Q: The target is a bacterial co-chaperone DjlA N-terminal domain-containing protein.

Target sequence: MEPARWILELMFLTAWSDGTFGSSEALAIHKLVAQVPLLRGLRQTGGIDLAAKRRLDERGLEACVREAAAAITDRAQRELAFQSCARVSGADGAFGPEEATVLRILREAWQFSDEDVQRLLVLATRP

Starting binder: SEEEAREELEKIVKESFEAIKERDKGKAEKALKKLRKFVKENPQYELLVHAAKNSIENLEKFLKELNS

The predicted pose of the binder on its target:
Amino acid sequence: MEPARWILELMFLTAWSDGTFGSSEALAIHKLVAQVPLLRGLRQTGGIDLAAKRRLDERGLEACVREAAAAITDRAQRELAFQSCARVSGADGAFGPEEATVLRILREAWQFSDEDVQRLLVLATRP
Amino acid sequence: SEEEAREELEKIVKESFEAIKERDKGKAEKALKKLRKFVKENPQYELLVHAAKNSIENLEKFLKELNS
């Protein structure tokens, strides 16, 4: 599976793990797929969002996230994935500053420093 | 195009959020009609349809609460 597909998987896992997969998360994912060159051209059809939900329900969030994290080896792609998941997690604007579970697992798996995480979260809040 | 559809939906979803925040029944009913039309006209855009249906559910719940 190519890195772009793993990043998309992480975005859907983020949306499903926040409770309900709402309109704000769906629009954020759609926009990211359209605007980010690496992600542009990925198809968002054929029940791909429901497939991620099925895997989450069957295997658990941590296992799914760690599988995707291990598959993405390039630093720039890891940073893109982290930013993208942060944008999805914050799409509602109603949640506090608490780090989403997906972001915490990625931070640990990729050993991002506190400085890295802060920089990436700031980037994820820009329009 | 799909991008035009997303931009249109973003405006309607914003309207629906504002209607609920303001507790404005008329705005909510107008947004609901727009969302239903969007789903009917854009069934090929699965993720956008998901977003629209979520907003429809939230508006329907809000309107029921106003009548209770």

A: All structures and binding outcomes here are computed predictions, not measurements.

Q: Is L9F/L47D predicted to improve or worsen binding?

A: Worsen it greatly, leaving no reliable pose. The binder's Leu9 lies against target Leu27, while its Leu47 nestles among target Phe12, Ala26, Ile29 and His30. Burying a charged aspartate in that mostly greasy pocket is probably costly, though the bulkier Phe9 may share the blame.

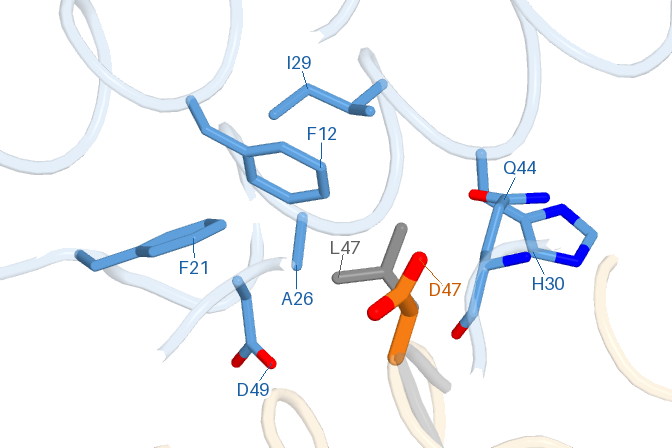
L47D near target Phe12, Ala26, Ile29 and His30, overlaid on the earlier pose, with the old side chain gray, the new orange and target residues blue. Dashes in these pictures mark polar contacts in a single prediction; some don't hold up in repeat predictions, and the text doesn't count them.

Q: Is V13R expected to be a poorer binder than the baseline?

A: Yes, far poorer, with no dependable placement. The binder's Val13 sits against target Ser23 and Leu27, where a long, charged arginine plausibly fits worse than a compact hydrophobe.

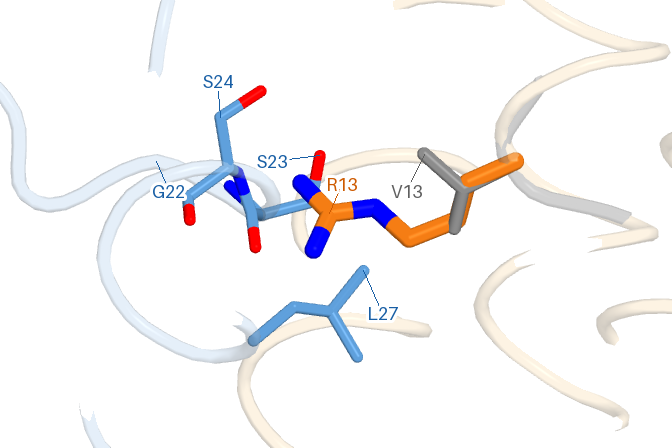
V13R near target Ser23 and Leu27, overlaid on the earlier pose.

Q: What is the predicted consequence of E10D?

A: Decline, and a steep one, with the pose uncertain. The binder's Glu10 rests on target Leu27. Aspartate keeps the charge but is a carbon shorter and less suited to helices, so reach or helix stability may suffer.

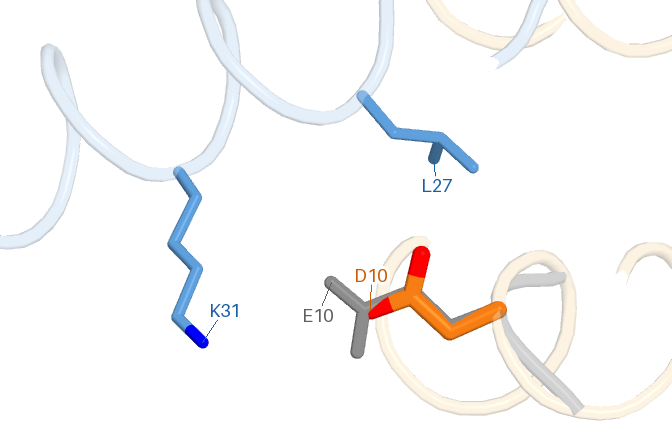
E10D near target Leu27 and Lys31, overlaid on the earlier pose.

Q: Does N54H/S55Y hurt modelled binding?

A: Yes, badly, and no trustworthy pose emerges. The binder's Asn54 touches target Gly22 and Ser23 and hydrogen-bonds to the Ser23 backbone, while its Ser55 also bonds to Ser23. Two rings may crowd this close polar contact.

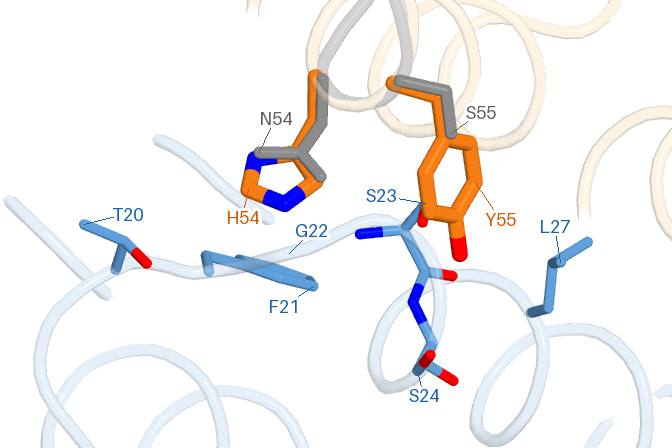
N54H/S55Y near target Gly22 and Ser23, overlaid on the earlier pose.

Q: Does R6F/N54H raise or lower predicted affinity?

A: Lowers it sharply, with no convincing complex. The binder's Arg6 lies along target His30 and Lys31 and hydrogen-bonds to His30, a bond phenylalanine cannot make. The binder's contact with target Ser23 is edited too, so the cause is unresolved.

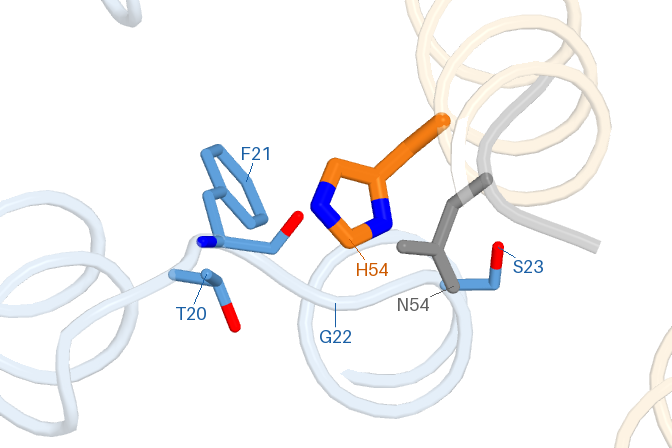
N54H near target Phe21, Gly22 and Ser23.

Q: Is V13M/E46D a poorer binder in the predictions?

A: Yes, much poorer, and its placement is unreliable. Methionine lengthens the binder side chain facing target Ser23 and Leu27. Aspartate shortens binder Glu46, which touches target Thr45 and bonds to the backbone of Gly46 and Gly47. Either could be responsible.

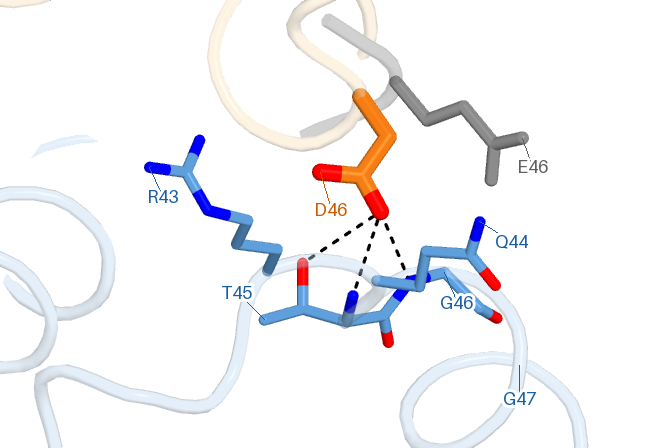
E46D near target Thr45, Gly46 and Gly47.

Q: What verdict describes the computed effect of R6N/L9F?

A: Decline, a large one, without a credible pose. Binder Asn6 may not reach target His30 as arginine does, and binder Phe9 may be too big beside target Leu27. Both variants containing Phe9 fare badly, but neither isolates it.

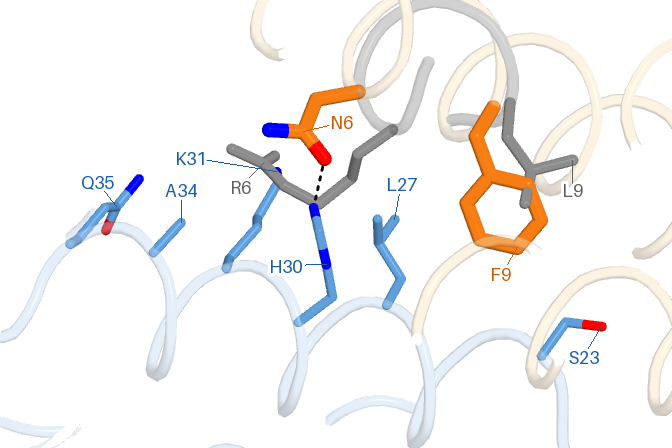
R6N/L9F near target Leu27, His30 and Lys31.

Q: Is I12L/F17Q predicted to hurt binding?

A: No, it helps, and becomes the baseline. Binder position 12 has no steady target contact before or after. Phe17 has none either, but Gln17's amide hydrogen-bonds to target Ser24. That may explain the gain, though the edits come together. Meanwhile, binder Glu46 loses its hold on target Thr45 and Gly46, and binder Ala51 leaves target Leu27.

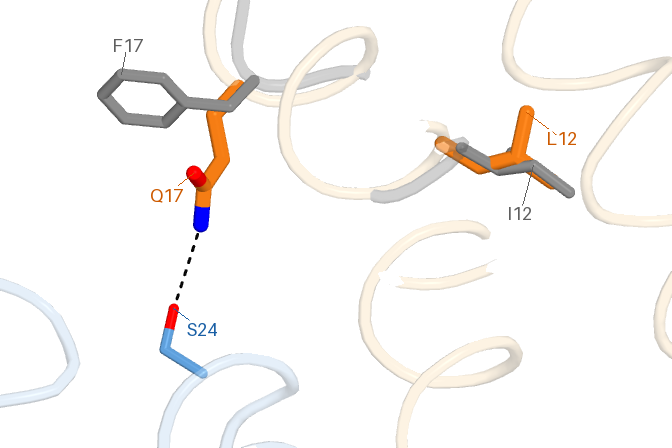
I12L/F17Q with target Ser24.

Q: Should E3Y/S55T improve or worsen binding, by the predictions?

A: Worsen it, and the pose changes. The binder's Glu3 only grazes target His30 and Ala34, and Tyr3 finds no steady partner. Binder Ser55 hydrogen-bonds to target Ser23, whereas Thr55 merely brushes target Gln118. Threonine's extra methyl may disturb that snug site, but the tyrosine could matter too.

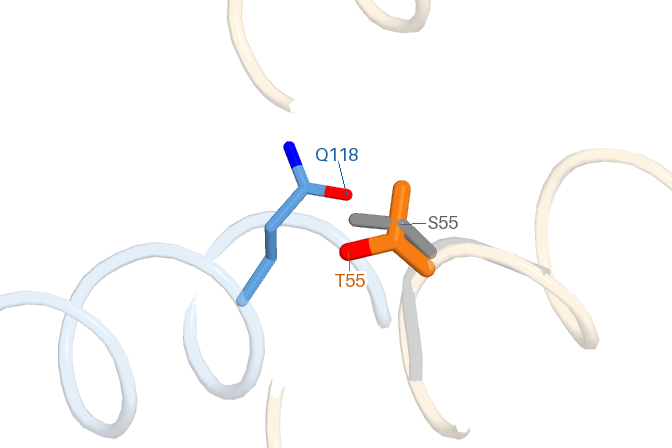
S55T near target Gln118, with the old binder overlaid on the new pose.

Q: Is E46D on its own expected to bind more poorly than the baseline?

A: No, better, and it is carried forward. Binder Glu46 now just skims target Gly46 and Gly47, and Asp46 skims only Gly46, so the contacts don't explain the gain. It does cast suspicion on Met13 in the earlier pairing, although the baseline has since changed.

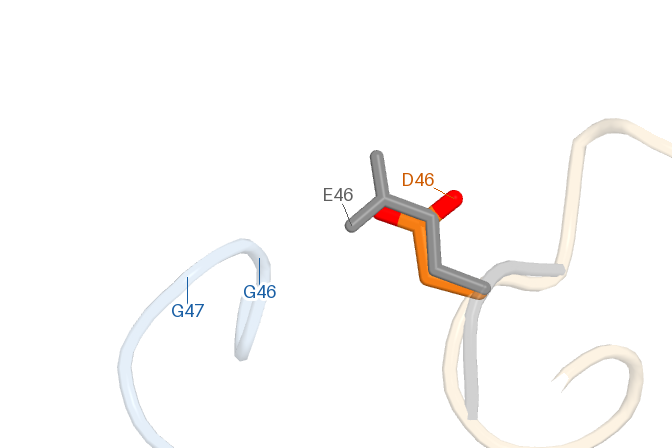
E46D near target Gly46 and Gly47.

Q: What is the modelled consequence of N54H alone?

A: None, essentially, so Asn54 stays. Like asparagine, the binder's histidine touches target Gly22 and hydrogen-bonds to the backbone and side chain of Ser23. Its ring nitrogens apparently stand in for the amide.

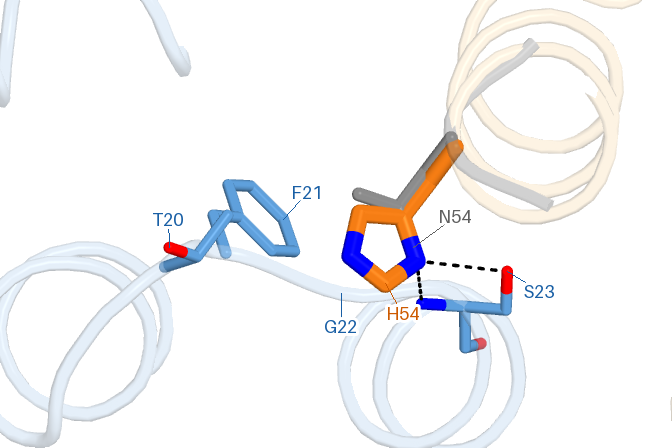
N54H near target Gly22 and Ser23.

Q: Does D46E/L48F hurt predicted binding?

A: Yes, it hurts, and the binder docks differently. Binder Asp46 grazes target Gly46, whereas Glu46 meets target Gly93 and Ala94 and bonds to the Phe95 backbone. Binder Leu48 leans on target His30, but Phe48 lands on Thr125. Undoing a helpful edit probably contributes, and the ring may fit poorly by His30.

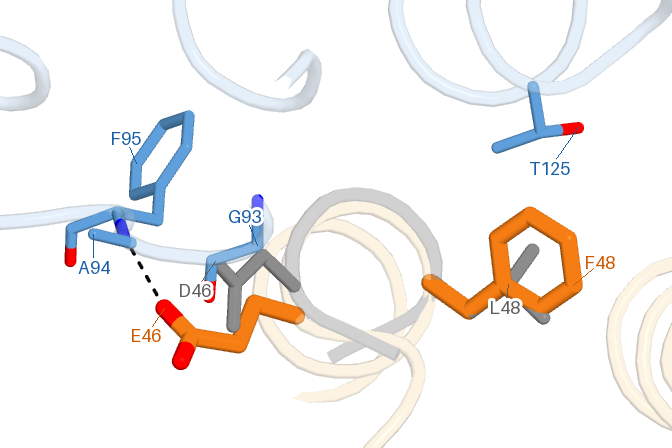
D46E/L48F near target Gly93, Ala94, Phe95 and Thr125, with the old binder overlaid on the new pose.

Q: Is R6F/L9A computed to improve or worsen binding?

A: Improve it, giving a new baseline. Binder Arg6 bonds to target His30 but holds a positive charge near target Lys31. Phe6 gives up that bond, removes the like charge and spreads over target Leu27, His30 and Lys31. Binder Ala9 hardly reaches Leu27, where Leu9 rested. Elsewhere, binder His50 gains contact with target Ala26, and binder Ala51 regains Leu27.

Since R6F fares badly in the earlier variant that keeps Leu9, alanine may make room for the ring, though other positions differ too.

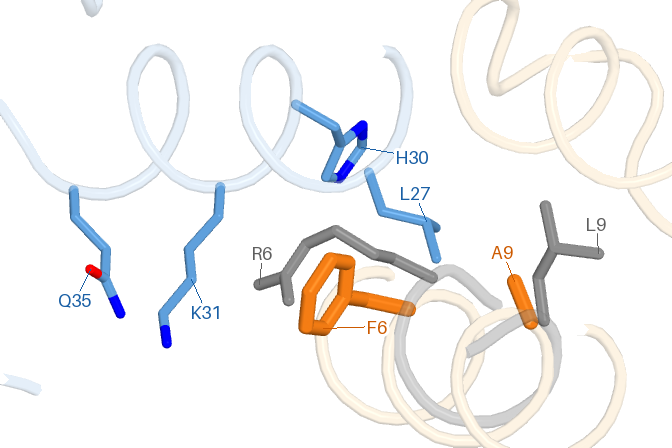
R6F/L9A near target Leu27, His30 and Lys31.

Q: Is F6V/A9D predicted to be a poorer binder than this baseline?

A: Yes, far poorer. Of Phe6's three target partners, binder Val6 keeps only Lys31, while binder Asp9 presses a charge against the target's greasy Leu27. Binder Glu2 also stops resting on target His30. New contacts form, including a salt bridge from binder Glu10 to target Lys31 and binder Tyr45 against His30, but they seemingly cannot offset the poorer hydrophobic fit.

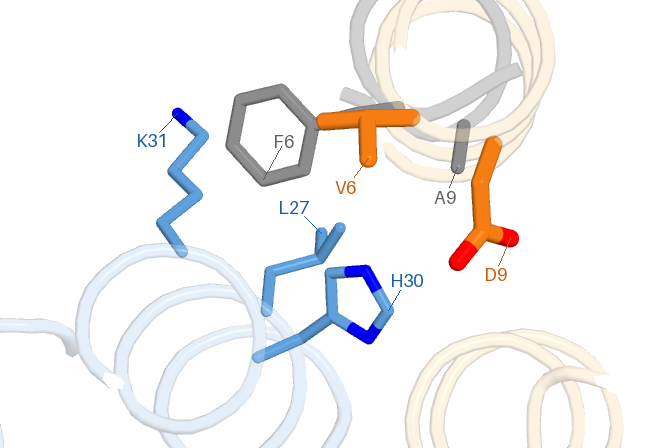
F6V/A9D near target Leu27, His30 and Lys31.

Q: A verdict on the expected effect of E2Q/L48H?

A: Decline, a severe one, with no reliable placement. The binder's Glu2 and Leu48 both touch target His30, and Glu2 hydrogen-bonds to it. Removing the charge from one and making the other polar may unsettle that site, but their effects can't be separated.

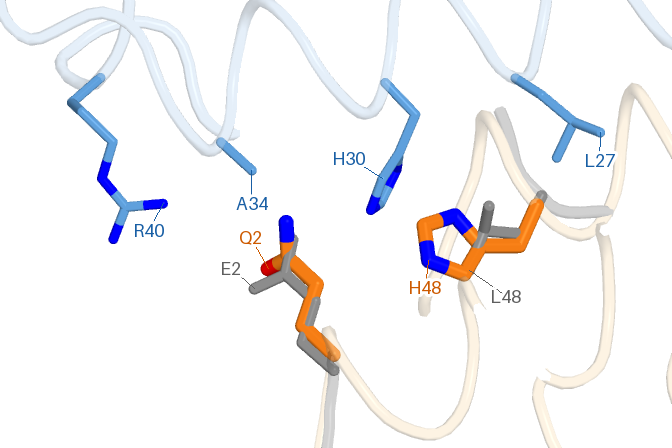
E2Q/L48H near target His30, overlaid on the earlier pose.

Q: Does E2S hurt binding in the model?

A: No, it is essentially unchanged, and Glu2 is retained. Binder Ser2 keeps a hydrogen bond to target His30 while losing glutamate's wider contact. Charge therefore seems dispensable here, which points tentatively to His48 in the previous variant.

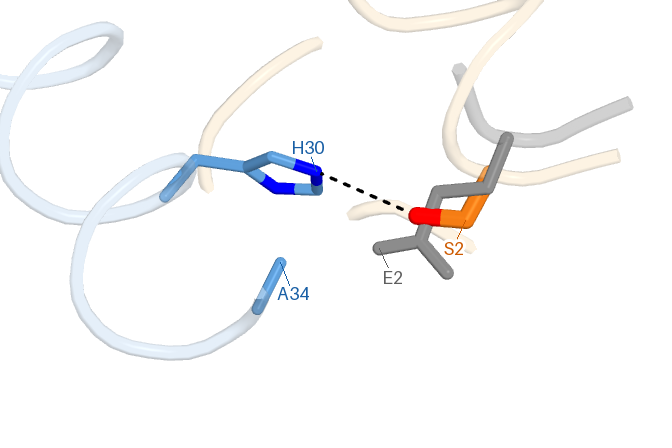
E2S near target His30 and Ala34.

Q: Which design comes out best overall?

A: The one carrying R6F/L9A/I12L/F17Q/E46D. It has a confidently modelled interface and is predicted to bind far better than the starting design.

Final binder: SEEEAFEEAEKLVKESQEAIKERDKGKAEKALKKLRKFVKENPQYDLLVHAAKNSIENLEKFLKELNS

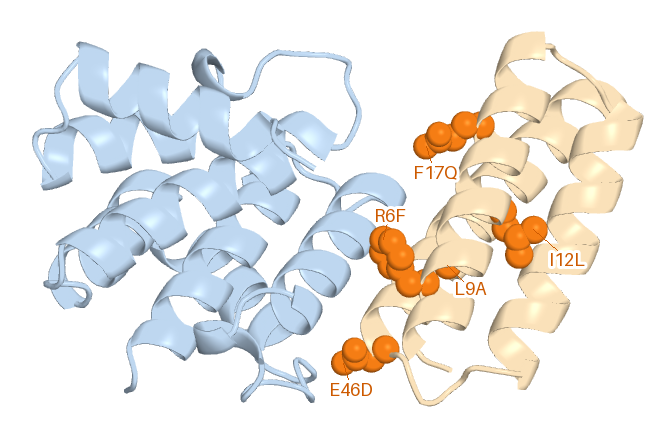
The whole final complex, with the target pale blue, the binder pale orange and side chains that differ from the start as orange spheres.

Q: What does this target want from a binder?

A: The predictions favor hydrophobic cover for the target helix bearing Leu27 and His30, supplied by the binder's first and third helices. Binder Leu47 fills the pocket by target Phe12, Ala26 and Ile29, and binder Leu48 rests on His30. The binder's Phe6, Glu10, Val13 and Ala51 surround target Leu27, with Phe6 favored alongside a small Ala9.

At the edges, they favor hydrogen-bonding groups. The binder's Asn54 and Ser55 hold target Ser23, and its His50 bonds to the target's Phe21 backbone. Binder position 54 also accepts histidine, and position 2 accepts glutamate or serine opposite target His30. Aspartate is preferred at binder position 46, bonding in the final model to target Thr45 and the Gly46 backbone. Binder Leu12 and Gln17 help as a pair, though neither makes a steady contact in that model.

The predictions argue against Arg13 and Asp10 in the binder. Less certainly, because these edits come paired with others, they disfavor a charge at 9 or 47, larger side chains at 9, 13 or 55, and rings at 48.